# Nanobody edits against a Bacteroidota cofactor-biosynthesis domain protein

The target was a dinitrogenase iron-molybdenum cofactor biosynthesis domain-containing protein from Bacteroidota. The binder was a nanobody of 117 residues. Every structure here, and every gain, loss or tie, is a computed estimate and not a measurement.

Target sequence: MSKKKLAMPLENGYLAQHFGHSREFAFFEIEDNKIVKEYRQEPPPHAEGTIPRWLVQNQATDILVGGIGPKAIEILYNQGINVYVGVAVDEAVNLALDFINGDLKFGQNYCHH

Starting nanobody sequence: QVQLVESGGGLVQSGDSLRLSCTASGRTFGIAVMGWYRQAPGKRRELVADIIAGILKRYADSVKGRFTISRDNTKDTVYLQMNSLKPEDTAVYYCNAKDGALDREYWGKGTQVTVSS

Residues are numbered sequentially along each chain, so the nanobody numbers do not follow an antibody scheme.

In the model, all three binding loops of the starting design touched the target. In CDR2, I52, I55 and L56 lay along the target's helix residues P70, I73, E74 and Y77, with I55 also reaching V85 and A53 resting on V83. In CDR1, F29 sat against the target's F99, G102, D103 and L104, A32 against Y84, and V33 against Y77. CDR3 supplied the polar contacts: the backbones of G100 and A101 hydrogen bonded to the target's K4 and Y84, and the acidic side chain of D103 formed a salt bridge with K4.

Each mutant below was compared with the reference, meaning the best design so far. The starting design was the first reference.

## R58I

This edit replaced a long, charged CDR2 side chain with a shorter, greasy one. R58 had rested on the target's Y77. When R58I was applied, predicted contact with the target persisted essentially unchanged in strength, and the reference stayed as it was. I58 had no steady target contact of its own. The arginine's contact with Y77 was probably worth little in this design.

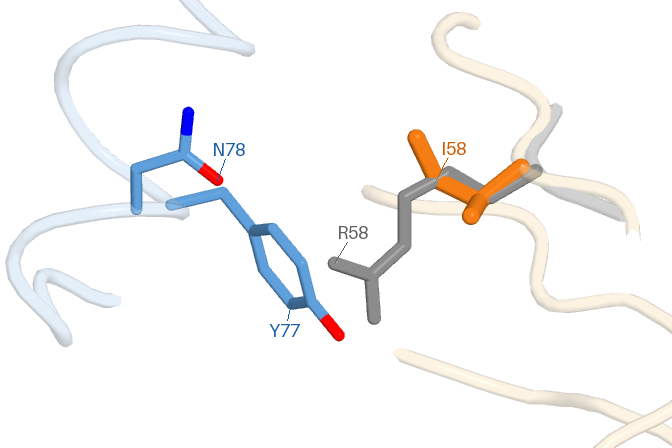
R58I, with the old side chain in gray, the new one in orange, and the target's Y77 and N78 in blue. Here and below, any dashes link polar atoms that lie close in one sampled model; the text follows the consensus of the predictions, so the two can differ.

## D103M

In CDR3, D103 held a salt bridge with the target's K4. Methionine is of roughly similar reach but carries no charge. Given D103M, the model expected diminished binding, and the reference was kept. It did not place M103 reliably, so no new contacts can be read. The likely cost was the lost negative charge opposite a lysine.

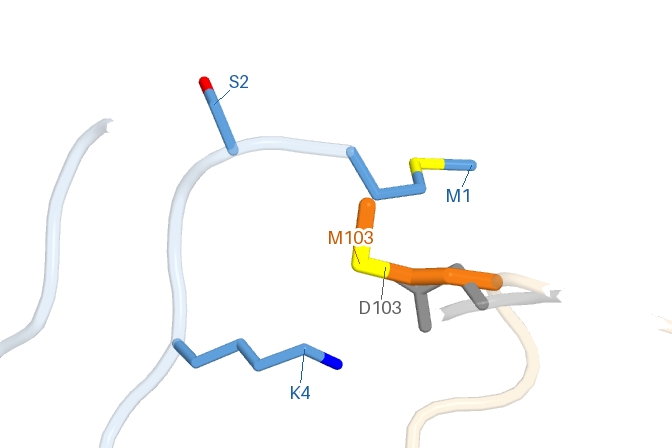
D103M laid onto the earlier design's pose, with the target's M1, S2 and K4.

## A101V

A101, also in CDR3, hydrogen bonded to the target's Y84 through its backbone and touched F99 with its small side chain. Valine adds a little greasy bulk. With A101V, predicted binding came out about equal to the reference, which did not change. V101 kept the backbone hydrogen bond and the F99 contact, and also touched Y84. The extra contact apparently brought no clear net benefit.

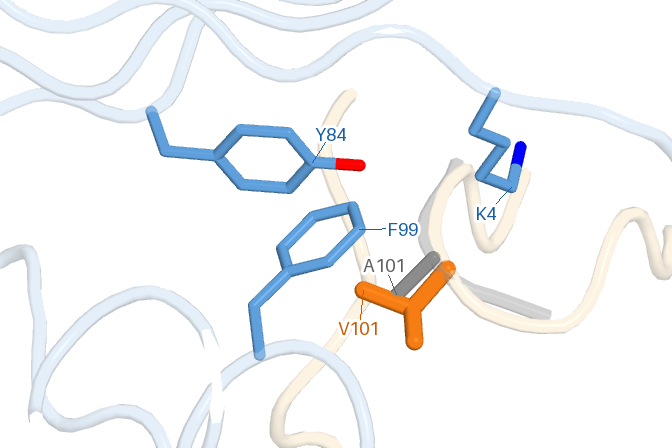
A101V, with the target's K4, Y84 and F99.

## V33T

V33 in CDR1 lay against the target's Y77. Threonine is close to valine in size but has a hydroxyl group. When V33T was applied, predicted contact with the target strengthened, and the mutant became the new reference. T33 itself only grazed Y77, while the backbone of G100 gained a hydrogen bond to the target's N82. That added bond may account for part of the gain, though the contacts do not show how residue 33 brought it about.

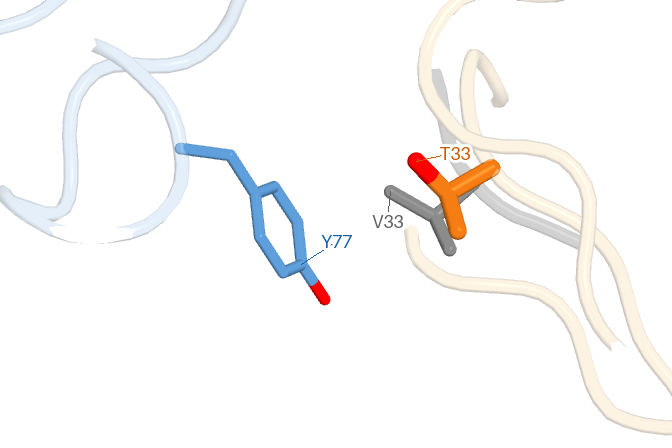
V33T, with the target's Y77.

## G100D

The reference now carried T33. In it, the backbone of G100 hydrogen bonded to the target's K4 and N82. Aspartate puts a charged side chain where glycine has none. Given G100D, the model expected greatly diminished binding, and the reference was kept. D100 had no dependable placement. The added side chain may have crowded a spot where the backbone sits close to the target.

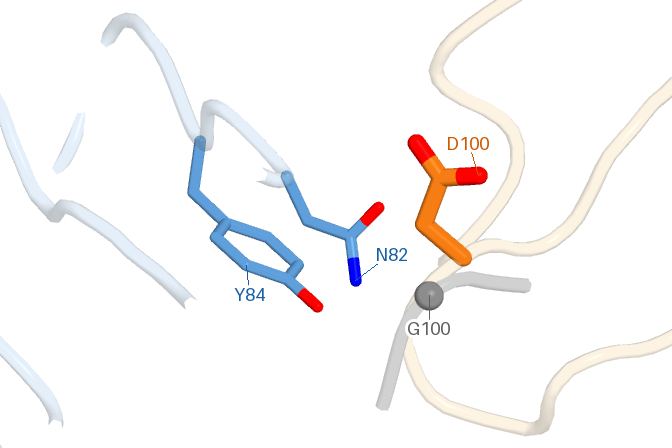
G100D, with the target's N82 and Y84.

## D103F

Position 103 was edited again, this time to a large aromatic residue. In the reference, D103 hydrogen bonded to the target's S2 and kept its salt bridge with K4. With D103F, predicted binding came out far weaker than for the reference, which stayed in place. The model could not settle F103 reliably. Like methionine, phenylalanine cannot offer the negative charge that pairs with K4, and this is the likeliest reason.

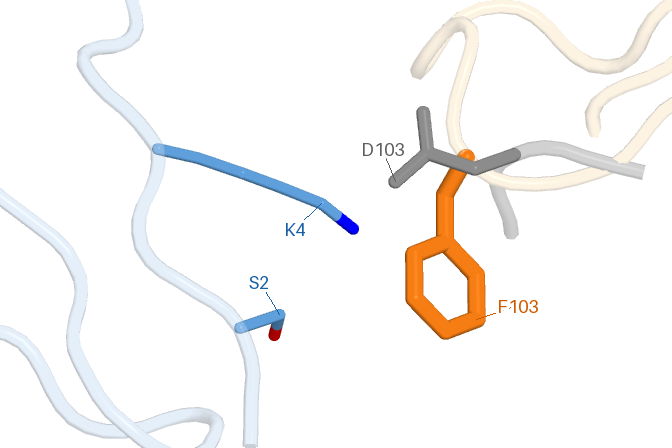
D103F, with the target's S2 and K4.

## G30R

G30 in CDR1 made only light contact with the target's Y84 and F106. Arginine adds a long, positively charged side chain there. When G30R was applied, predicted contact with the target weakened, and the reference was kept. R30 still only brushed F106. Elsewhere, F29 lost its contacts with F99 and L104, and the backbone of G100 lost its hydrogen bond to K4. The bulky side chain probably disturbed its surroundings without earning a contact in return.

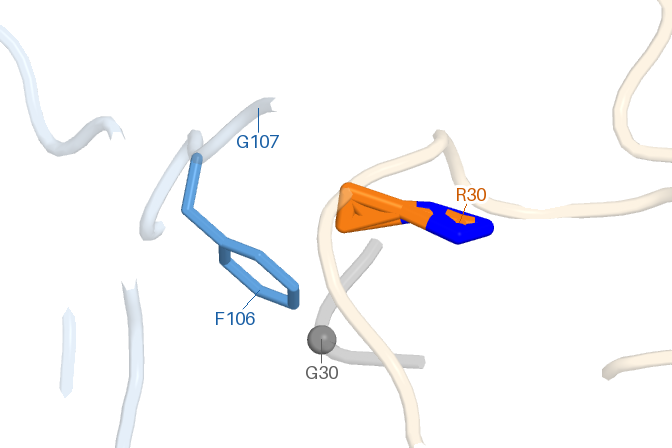
G30R, with the old binder laid onto the new pose and the target's F106 and G107.

## I52Y

I52, in the middle of the CDR2 contact, lay against the target's I73 and Y77. Tyrosine is larger, aromatic and partly polar. Given I52Y, the model expected much poorer binding, and the reference did not change. Y52 was not placed with any certainty. The ring was probably too big for the space that isoleucine had filled.

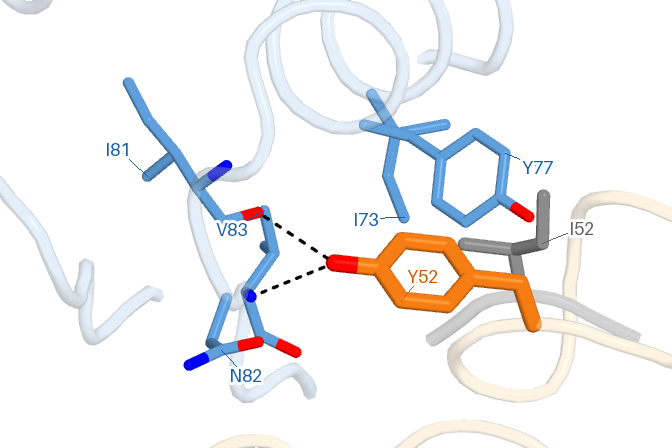
I52Y, with the target's I73, Y77, I81, N82 and V83.

## F29N and L56R

This mutant carried two edits. F29 in CDR1 touched the target's F99, G102 and L104, and L56 in CDR2 touched I73 and E74. Both greasy side chains became polar, one of them charged. With F29N and L56R together, predicted binding came out far weaker than for the reference, which was kept. Neither new residue had a trustworthy position. Loss of greasy surface is a reasonable explanation, but the pair does not show how much each edit contributed.

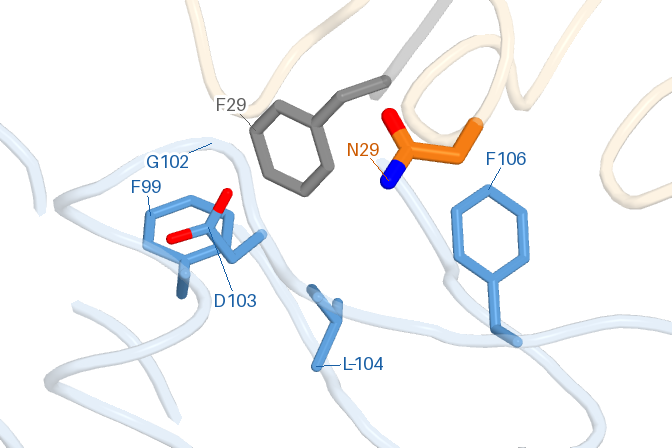
F29N, with the target's F99, G102, D103, L104 and F106.

## I52K

Here I52, still against the target's I73 and Y77, became a long, positively charged lysine. When I52K was applied, predicted contact with the target weakened severely, and the reference stayed. No firm pose emerged for K52. A charge is likely to be costly where a greasy side chain had been buried against I73.

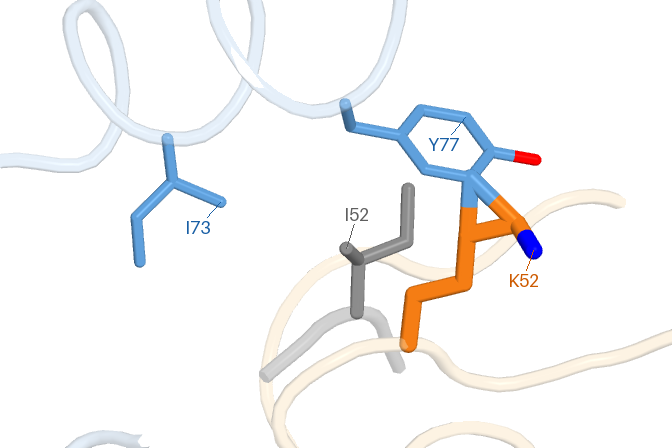
I52K, with the target's I73 and Y77.

## G30E

G30, with its light touches on the target's Y84 and F106, was changed to a negatively charged glutamate. Given G30E, the model expected far weaker binding, and the reference was retained. E30 could not be positioned reliably. As arginine of the opposite charge also lost ground here, a poor fit for any sizeable charged side chain is the simplest reading.

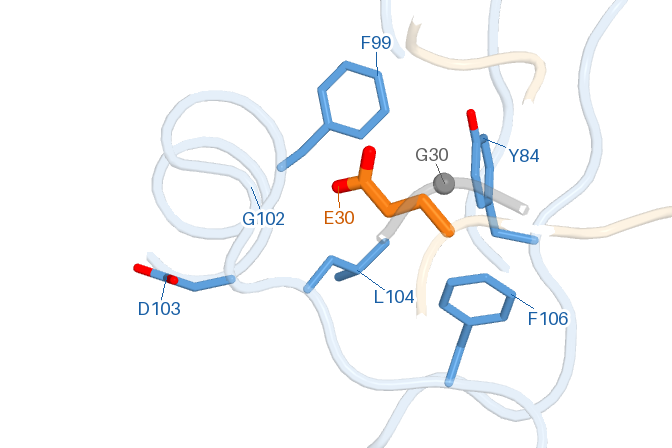
G30E, with the target's Y84, F99, G102, D103, L104 and F106.

## I55T

I55 in CDR2 sat among the target's P70, I73, V85 and H112. Threonine is smaller and more polar. With I55T, predicted binding came out weaker than for the reference, which was kept. The model left T55 without a clear placement. The likely loss was greasy surface against a mostly greasy patch.

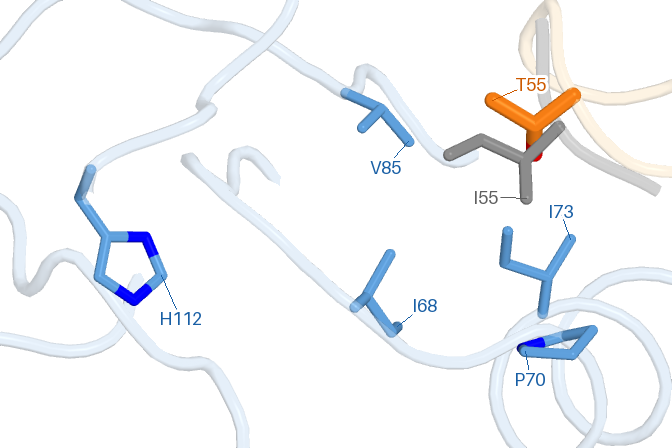
I55T, with the target's I68, P70, I73, V85 and H112.

## I52L and G100T

Two edits came together here. I52 touched the target's I73 and Y77, and the backbone of G100 hydrogen bonded to K4 and N82. When I52L and G100T were applied, predicted contact with the target weakened, and the reference was kept.

L52 kept Y77 but lost I73. T100 kept its backbone bond to K4, rested on N82 and hydrogen bonded to Y84. The binder's R27 gained a salt bridge with the target's D103, A101 gained contact with Y84, and A32 moved from Y84 to F106. F29 lost F99 and G102. The new polar contacts evidently did not make up for what was lost, but the blame cannot be divided between the two edits.

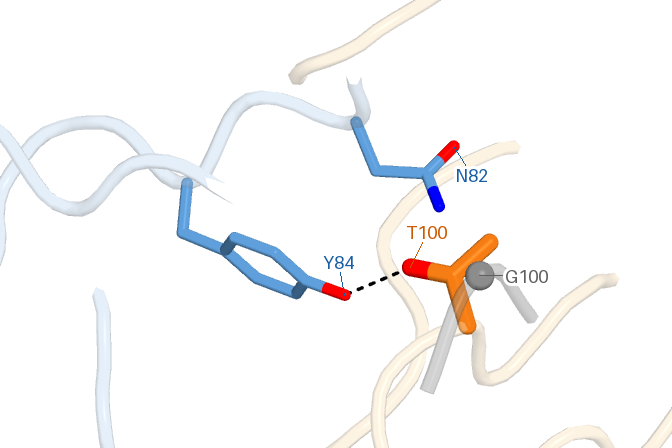
G100T, with the target's N82 and Y84.

## L56M

L56 lay against the target's I73 and E74. Methionine is also greasy, but unbranched and more flexible. Given L56M, the model expected greatly diminished binding, and the reference stayed. M56 had no reliable pose. Greasiness alone cannot explain the result. The different shape may matter, but the contacts do not settle it.

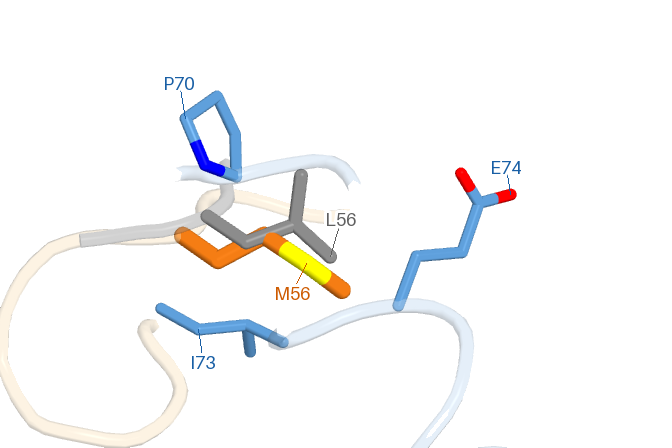
L56M, with the target's P70, I73 and E74.

## F29W and A32I

Both edits enlarged greasy CDR1 side chains. F29 had touched the target's F99, G102 and L104, and A32 had touched Y84. With F29W and A32I, predicted binding came out stronger than for the reference, and both edits were carried forward.

W29 kept G102 and L104 but not F99. I32 touched N82, Y84 and F106, while I52 lost its contact with I73. The wider reach of I32 is a plausible source of the gain, but the edits were not tested apart, so the credit stays shared.

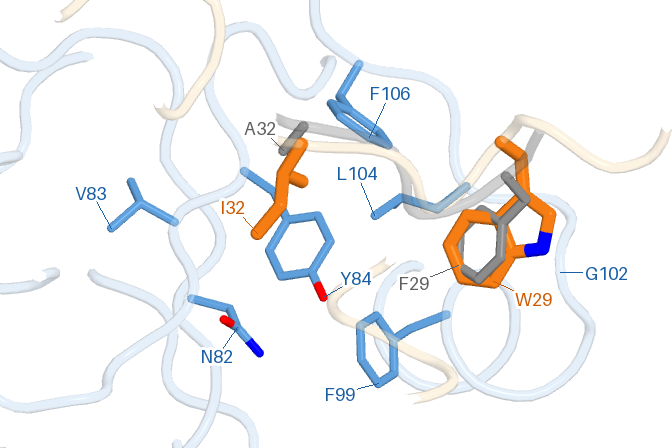
F29W and A32I, with the target's N82, V83, Y84, F99, G102, L104 and F106.

## K98Y

The reference now held W29, I32 and T33. At the start of CDR3, K98 just grazed the target's Y77. Tyrosine swaps its charge for an aromatic ring. When K98Y was applied, predicted contact with the target strengthened, and the mutant became the new reference. Y98 made only a faint contact with N82, so direct contacts do not explain the gain.

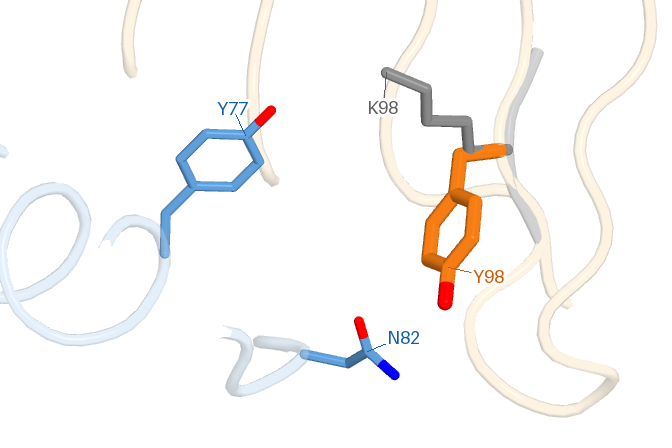
K98Y, with the target's Y77 and N82.

## G54D

G54 in CDR2 came lightly up to the target's Y110. Aspartate adds a negatively charged side chain. Given G54D, the model expected diminished binding, and the reference was kept. D54 made only a slight contact with G107. One faint touch replaced another, so the contacts do not account for the loss.

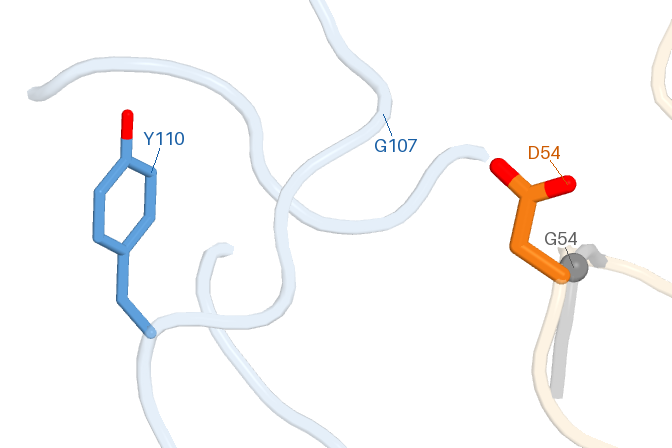
G54D, with the target's G107 and Y110.

## R58P

In the reference, R58 both hydrogen bonded to the target's Y77 and lay against it. Proline removes that side chain and stiffens the backbone. With R58P, predicted binding came out far weaker than for the reference, which was kept. P58 was not placed dependably. Because isoleucine had been tolerated here in the starting design, proline's rigidity is a likelier culprit than the lost arginine alone.

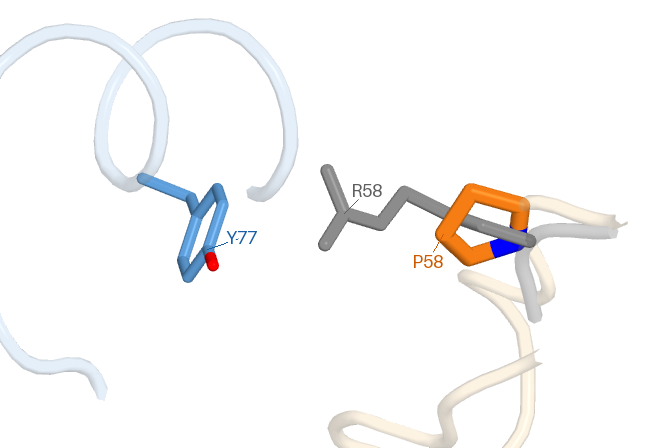
R58P laid onto the earlier design's pose, with the target's Y77.

## The final design

The best design carried F29W, A32I, V33T and K98Y, and its predicted binding was far stronger than that of the starting nanobody.

Final nanobody sequence: QVQLVESGGGLVQSGDSLRLSCTASGRTWGIITMGWYRQAPGKRRELVADIIAGILKRYADSVKGRFTISRDNTKDTVYLQMNSLKPEDTAVYYCNAYDGALDREYWGKGTQVTVSS

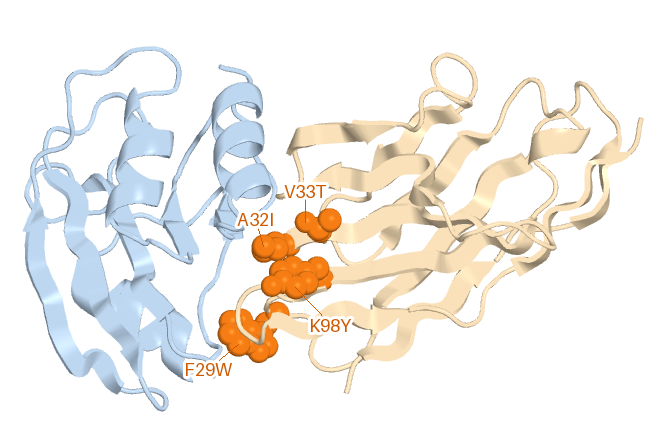
The whole final complex, with the target in pale blue, the binder in pale orange, and the side chains that differ from the start as orange spheres.

## What this target wants from a binder

The predictions favor a greasy CDR2 surface against the target's I73, Y77 and V85. Isoleucine suited positions 52 and 55, and leucine suited 56. Position 52 took neither tyrosine nor lysine well, 55 lost ground with threonine, and even methionine did badly at 56.

In CDR3, position 103 calls for a negative charge facing the target's K4. Glycine is the safest choice at 100, where the backbone does the bonding, although the threonine result there is clouded by a second edit. Alanine and valine were about equal at 101.

In CDR1, large greasy residues at 29 and 32 were favored as a pair, as was threonine at 33. Glycine was best left alone at 30 and 54, where the charged replacements tried were unfavorable. Tyrosine was favored over lysine at 98, for reasons the contacts leave open. At 58, arginine is a sound choice and proline one to avoid.